Recognition of a Knr4/Smi1-like protein by a helical minibinder

The surface covered by the binder in this study was a patchwork of loops, strand segments and helical residues on a Knr4/Smi1-like domain-containing protein from Acinetobacter. It mixed acidic, neutral polar and hydrophobic side chains with several glycines.

The target sequence was: MPYQNLNIMYDFGPIDVEVIENFEQDKKINFPLSYKNLMTCHNGVQFIENSFEYSDSNNEIGESSIGFCCFGKELGGDHIENCQDQDIYGQDRIVIFGLNGCGDYIGFDYRSDVNNPKVVLMYHDQYIKDQHGQPKLKLVEVSDSFDNFLSLLR

The starting minibinder had 74 residues: SKREQLRAEVDTIYREAREAGYTLDEIVDLVFERAKNRPEFREVYGPALAELSDDRVYRVVRQAVFEAAKRARR

This is the structural model for those sequences.
Amino acid sequence: MPYQNLNIMYDFGPIDVEVIENFEQDKKINFPLSYKNLMTCHNGVQFIENSFEYSDSNNEIGESSIGFCCFGKELGGDHIENCQDQDIYGQDRIVIFGLNGCGDYIGFDYRSDVNNPKVVLMYHDQYIKDQHGQPKLKLVEVSDSFDNFLSLLR
Amino acid sequence: SKREQLRAEVDTIYREAREAGYTLDEIVDLVFERAKNRPEFREVYGPALAELSDDRVYRVVRQAVFEAAKRARR
């Protein structure tokens, strides 16, 4: 299990995988298997190791963190359905699965591969323009895969 | 950076409130109220936060306080 070396601070416990599969059908995406396995057992998990470094757009070391969104209607959870703020971040084919304490989005980037998403960070306060001149939040790649993203957590 | 300044501000609030005997939940409420009413907080979070419901803003603040608590454990 790719997360076996991570320590869980809290979670909402197990959930029926059908809840996750319904979300996948709704968004027409396939989550990474390790993400589904993690969330099935540890819905809305908060790891003690929640910080990660990444290469920002200036090739400098950035640091961020993640709290995972949860499935279902868990009291006190950050519901994943409510995190899909497409009208705010403006990026197509990105599915949010986490947030940090600054309000930035951590998401699965399906733009290149509907089955093997990259992990990206979208800055809540930095905008770029798309090829049609429409504003969207600036994003940077954090990792090539969810499994590699988990290996960054410390 | 503005992000580092925000983190430092939350860390300061966290430490001072813990010394004063506030529970974690009380600290979340304190930071949430400051976040709602401070122009510099809205500038750092930008239009994205301004468009979110109070419930969603509360959850972002809750995450920020949990991250501060983790940093304080060291």

All structures and binding effects described here were predicted, and none was measured. A script chose the mutations, and each mutant was built from and compared with the best design so far, called the template.

Our calculations indicated that K70A, in the binder's fourth helix, strongly favored complex formation. The starting design could not be placed reliably on the target, whereas the mutant took up a defined position with A70 against target M9 and I48. A methyl group probably suited this hydrophobic spot better than a long, charged lysine. The mutant became the template.

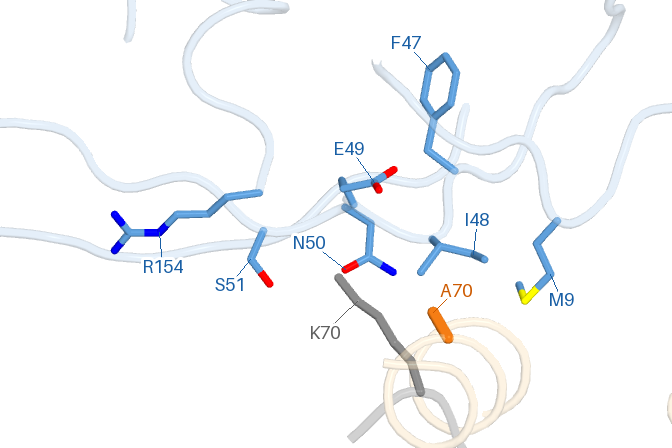
K70A near target M9, I48 and N50, with the old side chain in gray, the new one in orange and target residues in blue. Dashes in these pictures mark polar contacts in a single prediction; a bond that most other predictions lack is treated as absent in the text.

The affinity of the Y45K/R59N/E67Q mutant was estimated to be far lower than that of the template. Binder N59 still touched target D78 but lacked the arginine's salt bridge to target D85 and its hydrogen bond to the target N82 backbone. Binder Q67 kept the glutamate's hydrogen bonds, and K45 exchanged glancing contacts for packing against target D125. The lost salt bridge was a plausible cause, though the mutations were not separated.

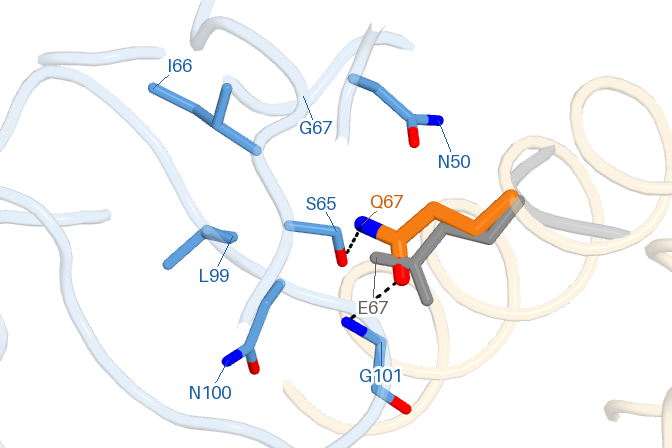
E67Q beside target S65, N100 and G101.

Predicted engagement of the target by the R3E/R56K/R59Q mutant waned sharply, and no reliable binding mode emerged. In the template, R3 formed salt bridges with target D104 and D125, R59 paired with target D85, and R56 hydrogen-bonded to the target G103 backbone. Reversing one positive charge and removing another probably left the binder poorly matched to these aspartates.

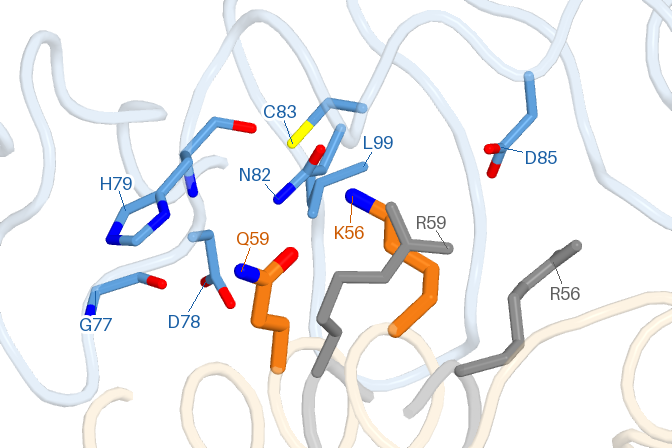
R56K and R59Q, overlaid on the template's pose, near target D78, N82 and D85.

Set against the template, the E67I mutant was a weaker binder in the calculations. The glutamate had hydrogen-bonded to target S65 and the target G101 backbone, while isoleucine merely rested against target S65 and N100. This single change suggested that nonpolar packing could not replace a hydrogen-bond acceptor here.

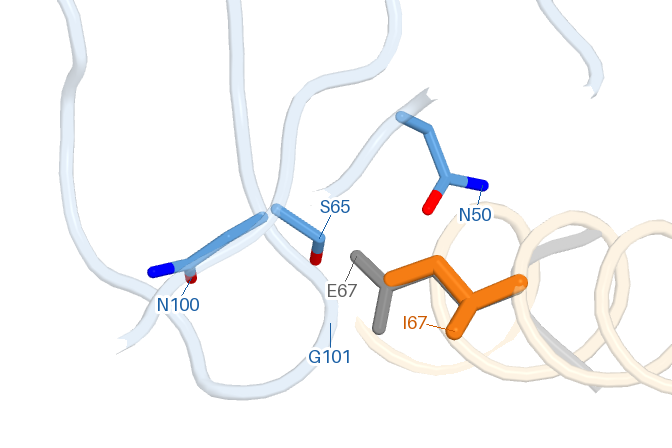
E67I among target N50, S65, N100 and G101.

When A48K, A69R and R74H were introduced, the modelled complex was much weaker and its geometry became uncertain. Binder A48 had lain against target Y127 and binder A69 against target M9, while binder R74 had hydrogen-bonded to target N50 and the target I48 backbone. Long, charged side chains may have fitted badly at the alanine sites, but no single mutation could be blamed.

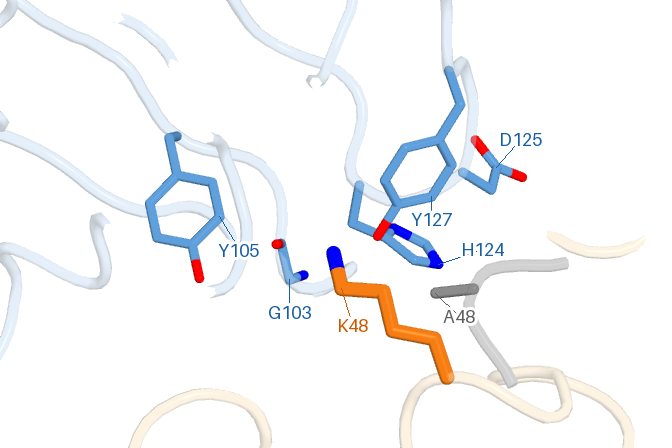
A48K, overlaid on the template's pose, near target H124, D125 and Y127.

Our calculations indicated that E67A with A70Y strongly disfavored complex formation, leaving no dependable placement of the binder. Alanine could not supply the glutamate's hydrogen bonds to target S65 and G101, and tyrosine was probably too large for the space beside target M9 and I48.

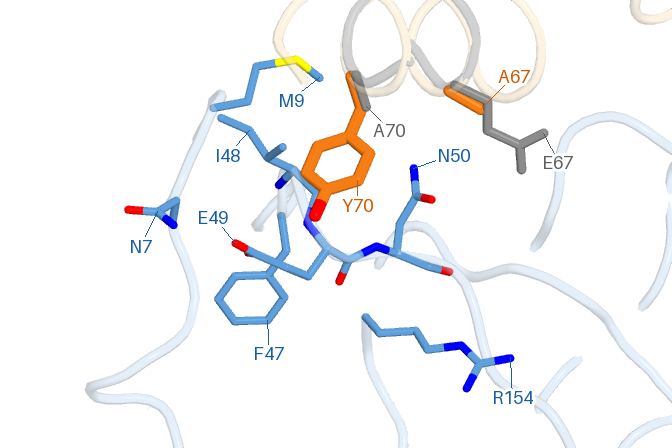
A70Y and E67A, overlaid on the template's pose, with target M9, I48 and N50.

The R3I/E67H mutant had a lower estimated affinity than the template. In the binder's first helix, I3 retained contact with target C102 but gave up the salt bridges to target D104 and D125. Binder H67 still hydrogen-bonded to target S65 and packed more widely, yet lost the bond to the target G101 backbone. The added packing apparently did not repay the polar losses.

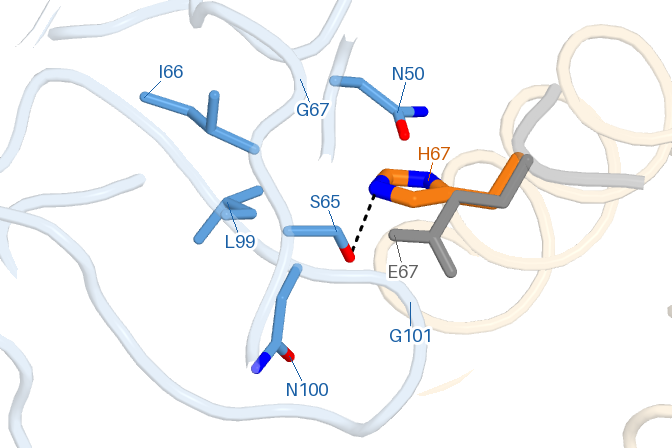
E67H beside target S65, I66, N100 and G101.

Compared with the template, the P47Q/Q63A/A70V mutant was predicted to be a weaker binder. Binder Q63 had hydrogen-bonded to target Q46 and D78, whereas alanine kept only a contact with target N100. Binder position 47 lost a marginal contact with target Y127, and binder V70 reached target N50. Either the missing hydrogen bonds or the extra bulk at position 70 could have been responsible.

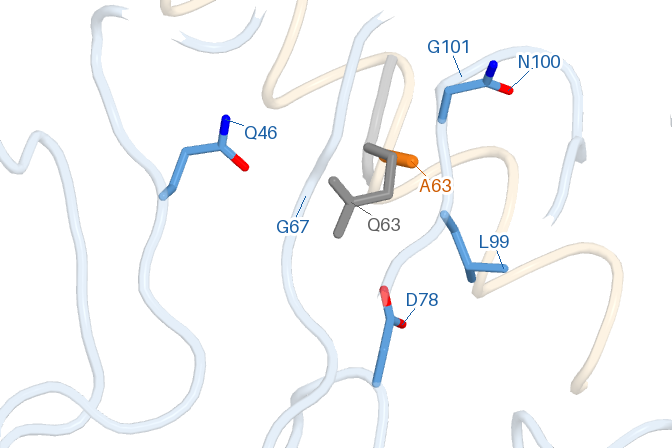
Q63A among target Q46, D78, L99 and N100.

When A64S and E67D were introduced, the computed complex was tighter. Binder D67 preserved the hydrogen bonds to target S65 and G101 and added one to target N50, while binder S64 only grazed target G101. Farther away, binder A48 gained a main-chain hydrogen bond with target H124. The shorter acid probably fitted its polar site better, although it was not tested alone. Both mutations passed into the template.

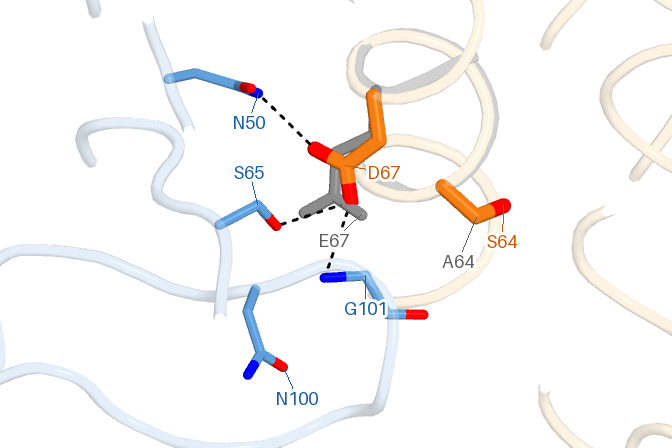
E67D and A64S near target N50, S65 and G101.

Our calculations indicated that L49F, in the binder's third helix, was roughly neutral toward complex formation. Like leucine, phenylalanine lay against target Y127, P135 and L137, though it no longer touched target K136. One hydrophobic group seemed to serve as well as the other, and the template was retained.

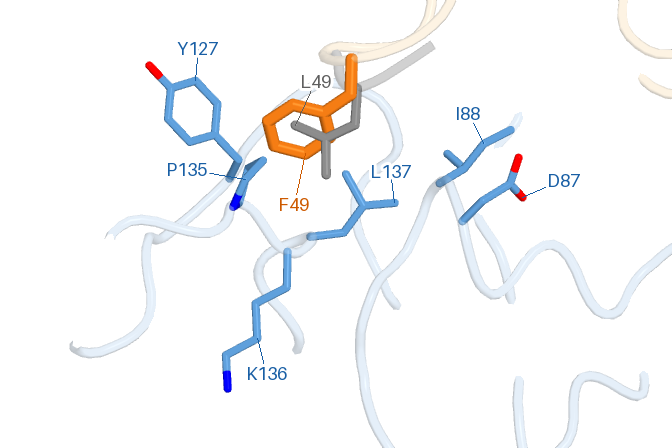
L49F beside target Y127, P135, K136 and L137.

The affinity of the F66H mutant was estimated to be close to that of the template. Phenylalanine had packed against target Y10 and Q46, and histidine left the former while gaining a hydrogen bond to the latter. These effects may have cancelled, and the mutation was not kept.

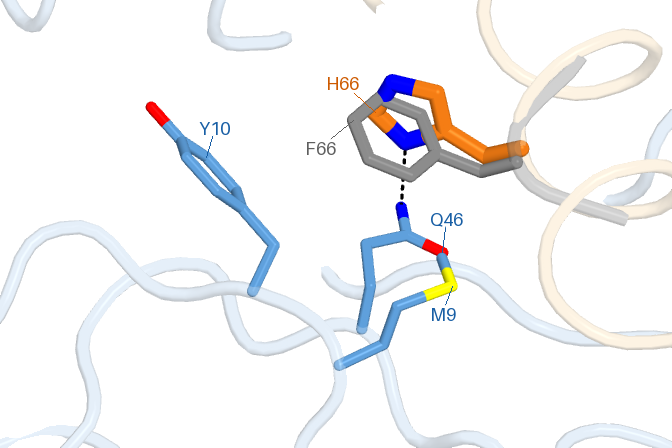
F66H near target M9, Y10 and Q46.

Modelled engagement of the target by the F66M mutant persisted essentially unchanged. Methionine stayed against target Q46 and touched target M9 in place of Y10, suggesting that an aromatic ring was dispensable here. The template kept its phenylalanine.

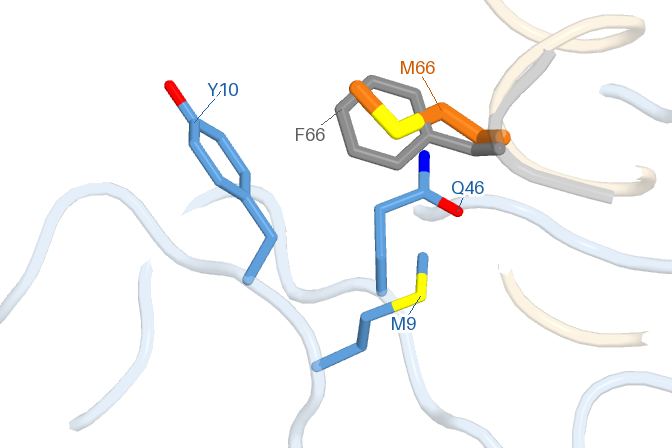
F66M near target M9, Y10 and Q46.

Set against the template, the R62I mutant was predicted to be a far weaker binder. From the fourth helix, arginine had formed a salt bridge with target D78 and a hydrogen bond to the target G76 backbone. Isoleucine only brushed that glycine, and contacts made by binder A48 and L49 also disappeared. The arginine appeared to anchor this template to the acidic loop in a way that a short hydrocarbon could not.

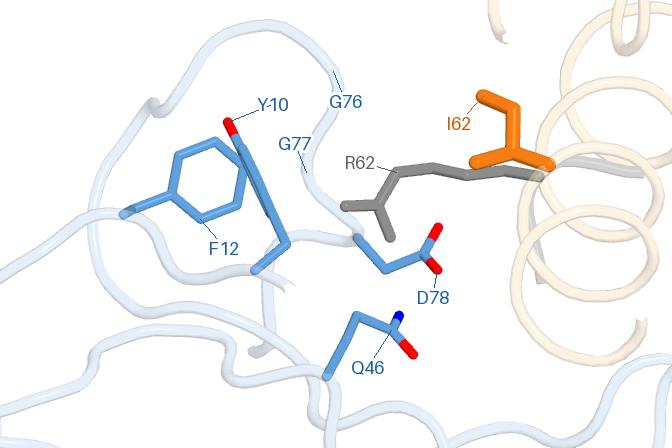
R62I beside target G76, G77 and D78.

When R73V was introduced, the predicted complex was about as tight as before. Both side chains rested on target I48 from the end of the fourth helix, so this contact apparently needed no charge. The mutation was not carried forward.

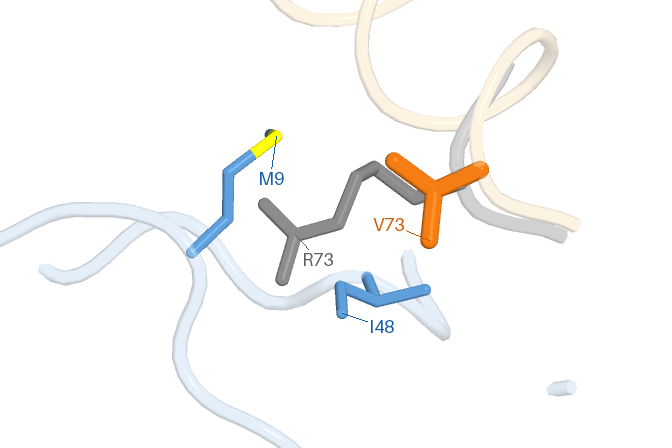
R73V with target M9 and I48.

Our calculations indicated that S64E, F66H and A70R together strongly disfavored complex formation, and the binder's position could no longer be assigned with confidence. Since F66H alone had been tolerated, suspicion fell on the other two. Each put a large, charged group where a small residue had approached the target, S64 at target G101 and A70 at target I48.

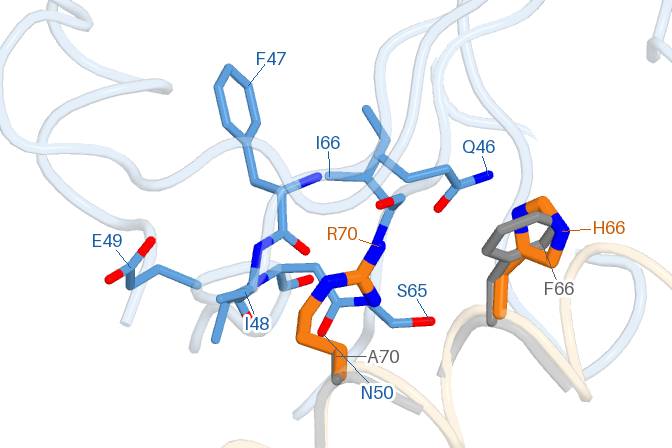
A70R and F66H, overlaid on the template's pose, near target Q46, I48 and N50.

The estimated affinity of the A70I mutant was lower than that of the template. Isoleucine touched target M9 and N50 as well as I48, but binder R74 lost its hold on target I48 and N50. Even a hydrophobic enlargement therefore seemed to crowd this site.

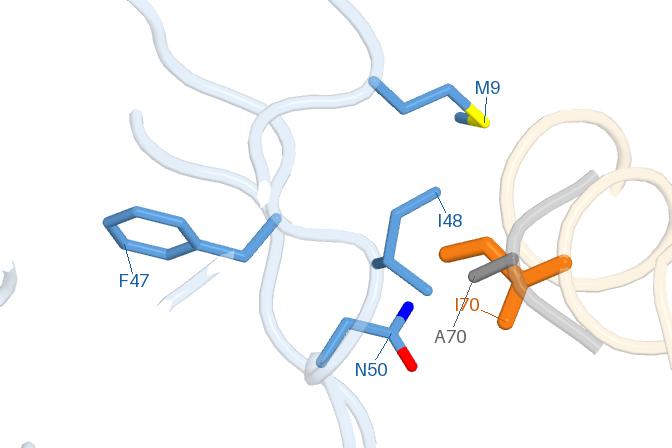
A70I among target M9, F47, I48 and N50.

Predicted engagement of the target by the L49F/V60I/F66L mutant intensified. Binder I60 covered target C102 and G103 as valine had, binder L66 traded target Y10 for M9 while staying on target Q46, and binder F49 had no lasting target contact. Elsewhere, salt bridges formed from binder R3 to target D104 and from binder R7 to target E63, while binder A48 lost its bond to target H124. The binder may have settled slightly differently, but the local contacts did not reveal which mutation mattered. All three entered the template.

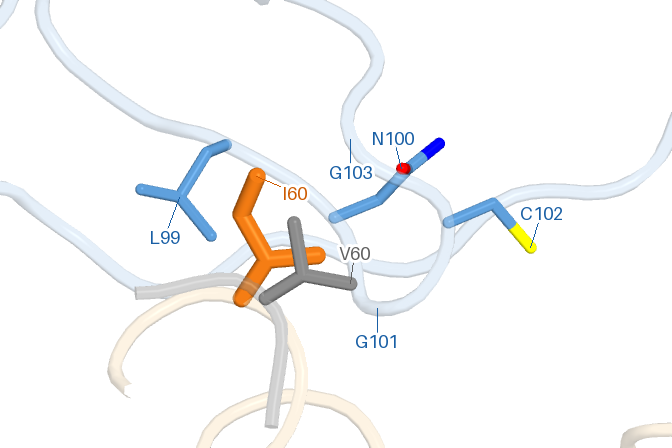
V60I beside target G101, C102 and G103.

Relative to the template, the L52R/R73Y/R74G mutant was computed to be a roughly equivalent binder. In a binder loop, R52 kept the contact with target I88 and added hydrogen bonds to target Y105 and the target G103 backbone. Binder Y73 held target I48 but not M9, and G74 gave up the terminal arginine's hydrogen bonds. Gains and losses may have balanced, and the template stood.

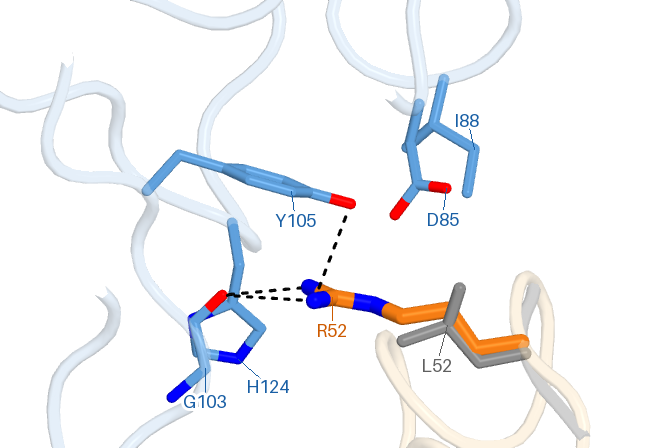
L52R near target I88, G103 and Y105.

When E51L, R56E and R59Y were introduced, the modelled complex was weaker. Binder E56 lost the arginine's salt bridge to target D85 and its hydrogen bond to target N82. Binder Y59 lay along target G76, G77 and D78 without the former backbone hydrogen bonds, and binder L51 scarcely reached target I88. Removing two arginines from an acidic neighborhood was the likeliest explanation.

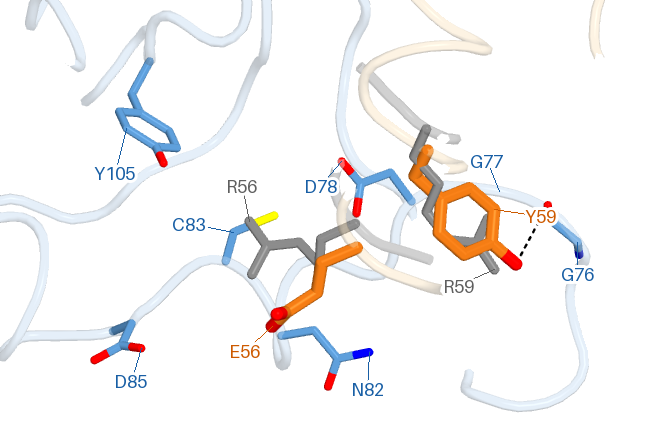
R59Y and R56E near target G76, G77, D78, N82 and D85.

The best design was thus the template carrying L49F, V60I, A64S, F66L, E67D and K70A. It was predicted to bind far better than the starting design, through a confidently modelled interface.

Its sequence was: SKREQLRAEVDTIYREAREAGYTLDEIVDLVFERAKNRPEFREVYGPAFAELSDDRVYRIVRQSVLDAAARARR

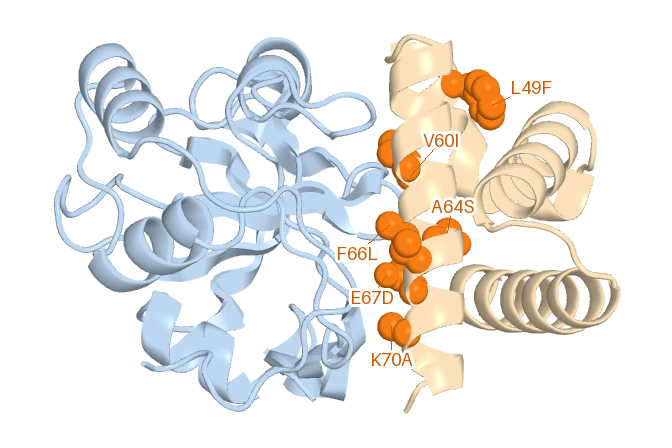
The whole final complex, with the target in pale blue, the binder in pale orange and side chains that differ from the start as orange spheres.

The predictions favored an interface carried mainly by the binder's fourth helix. Position 70 did best with alanine against target M9 and I48, and every design with a larger residue there fared worse than its alanine counterpart. Position 67 favored a carboxylate, with aspartate, introduced alongside S64, linking target N50, S65 and G101. Binder Q63 contributed a hydrogen bond to target Q46, and a branched hydrophobic residue at position 60 covered target C102 and G103. Binder positions 49, 66 and 73 tolerated substitution.

Around this center, the predictions favored arginines at binder positions 3, 56, 59 and 62, facing a surface that included target D78, D85, D104 and D125. Only R62 was tested alone, and it showed no steady target contact in the final model, so individual pairings were less certain than the general preference for positive charge. The changes to avoid were added bulk at position 70, loss of the acid at position 67, and neutral or acidic replacements for those arginines.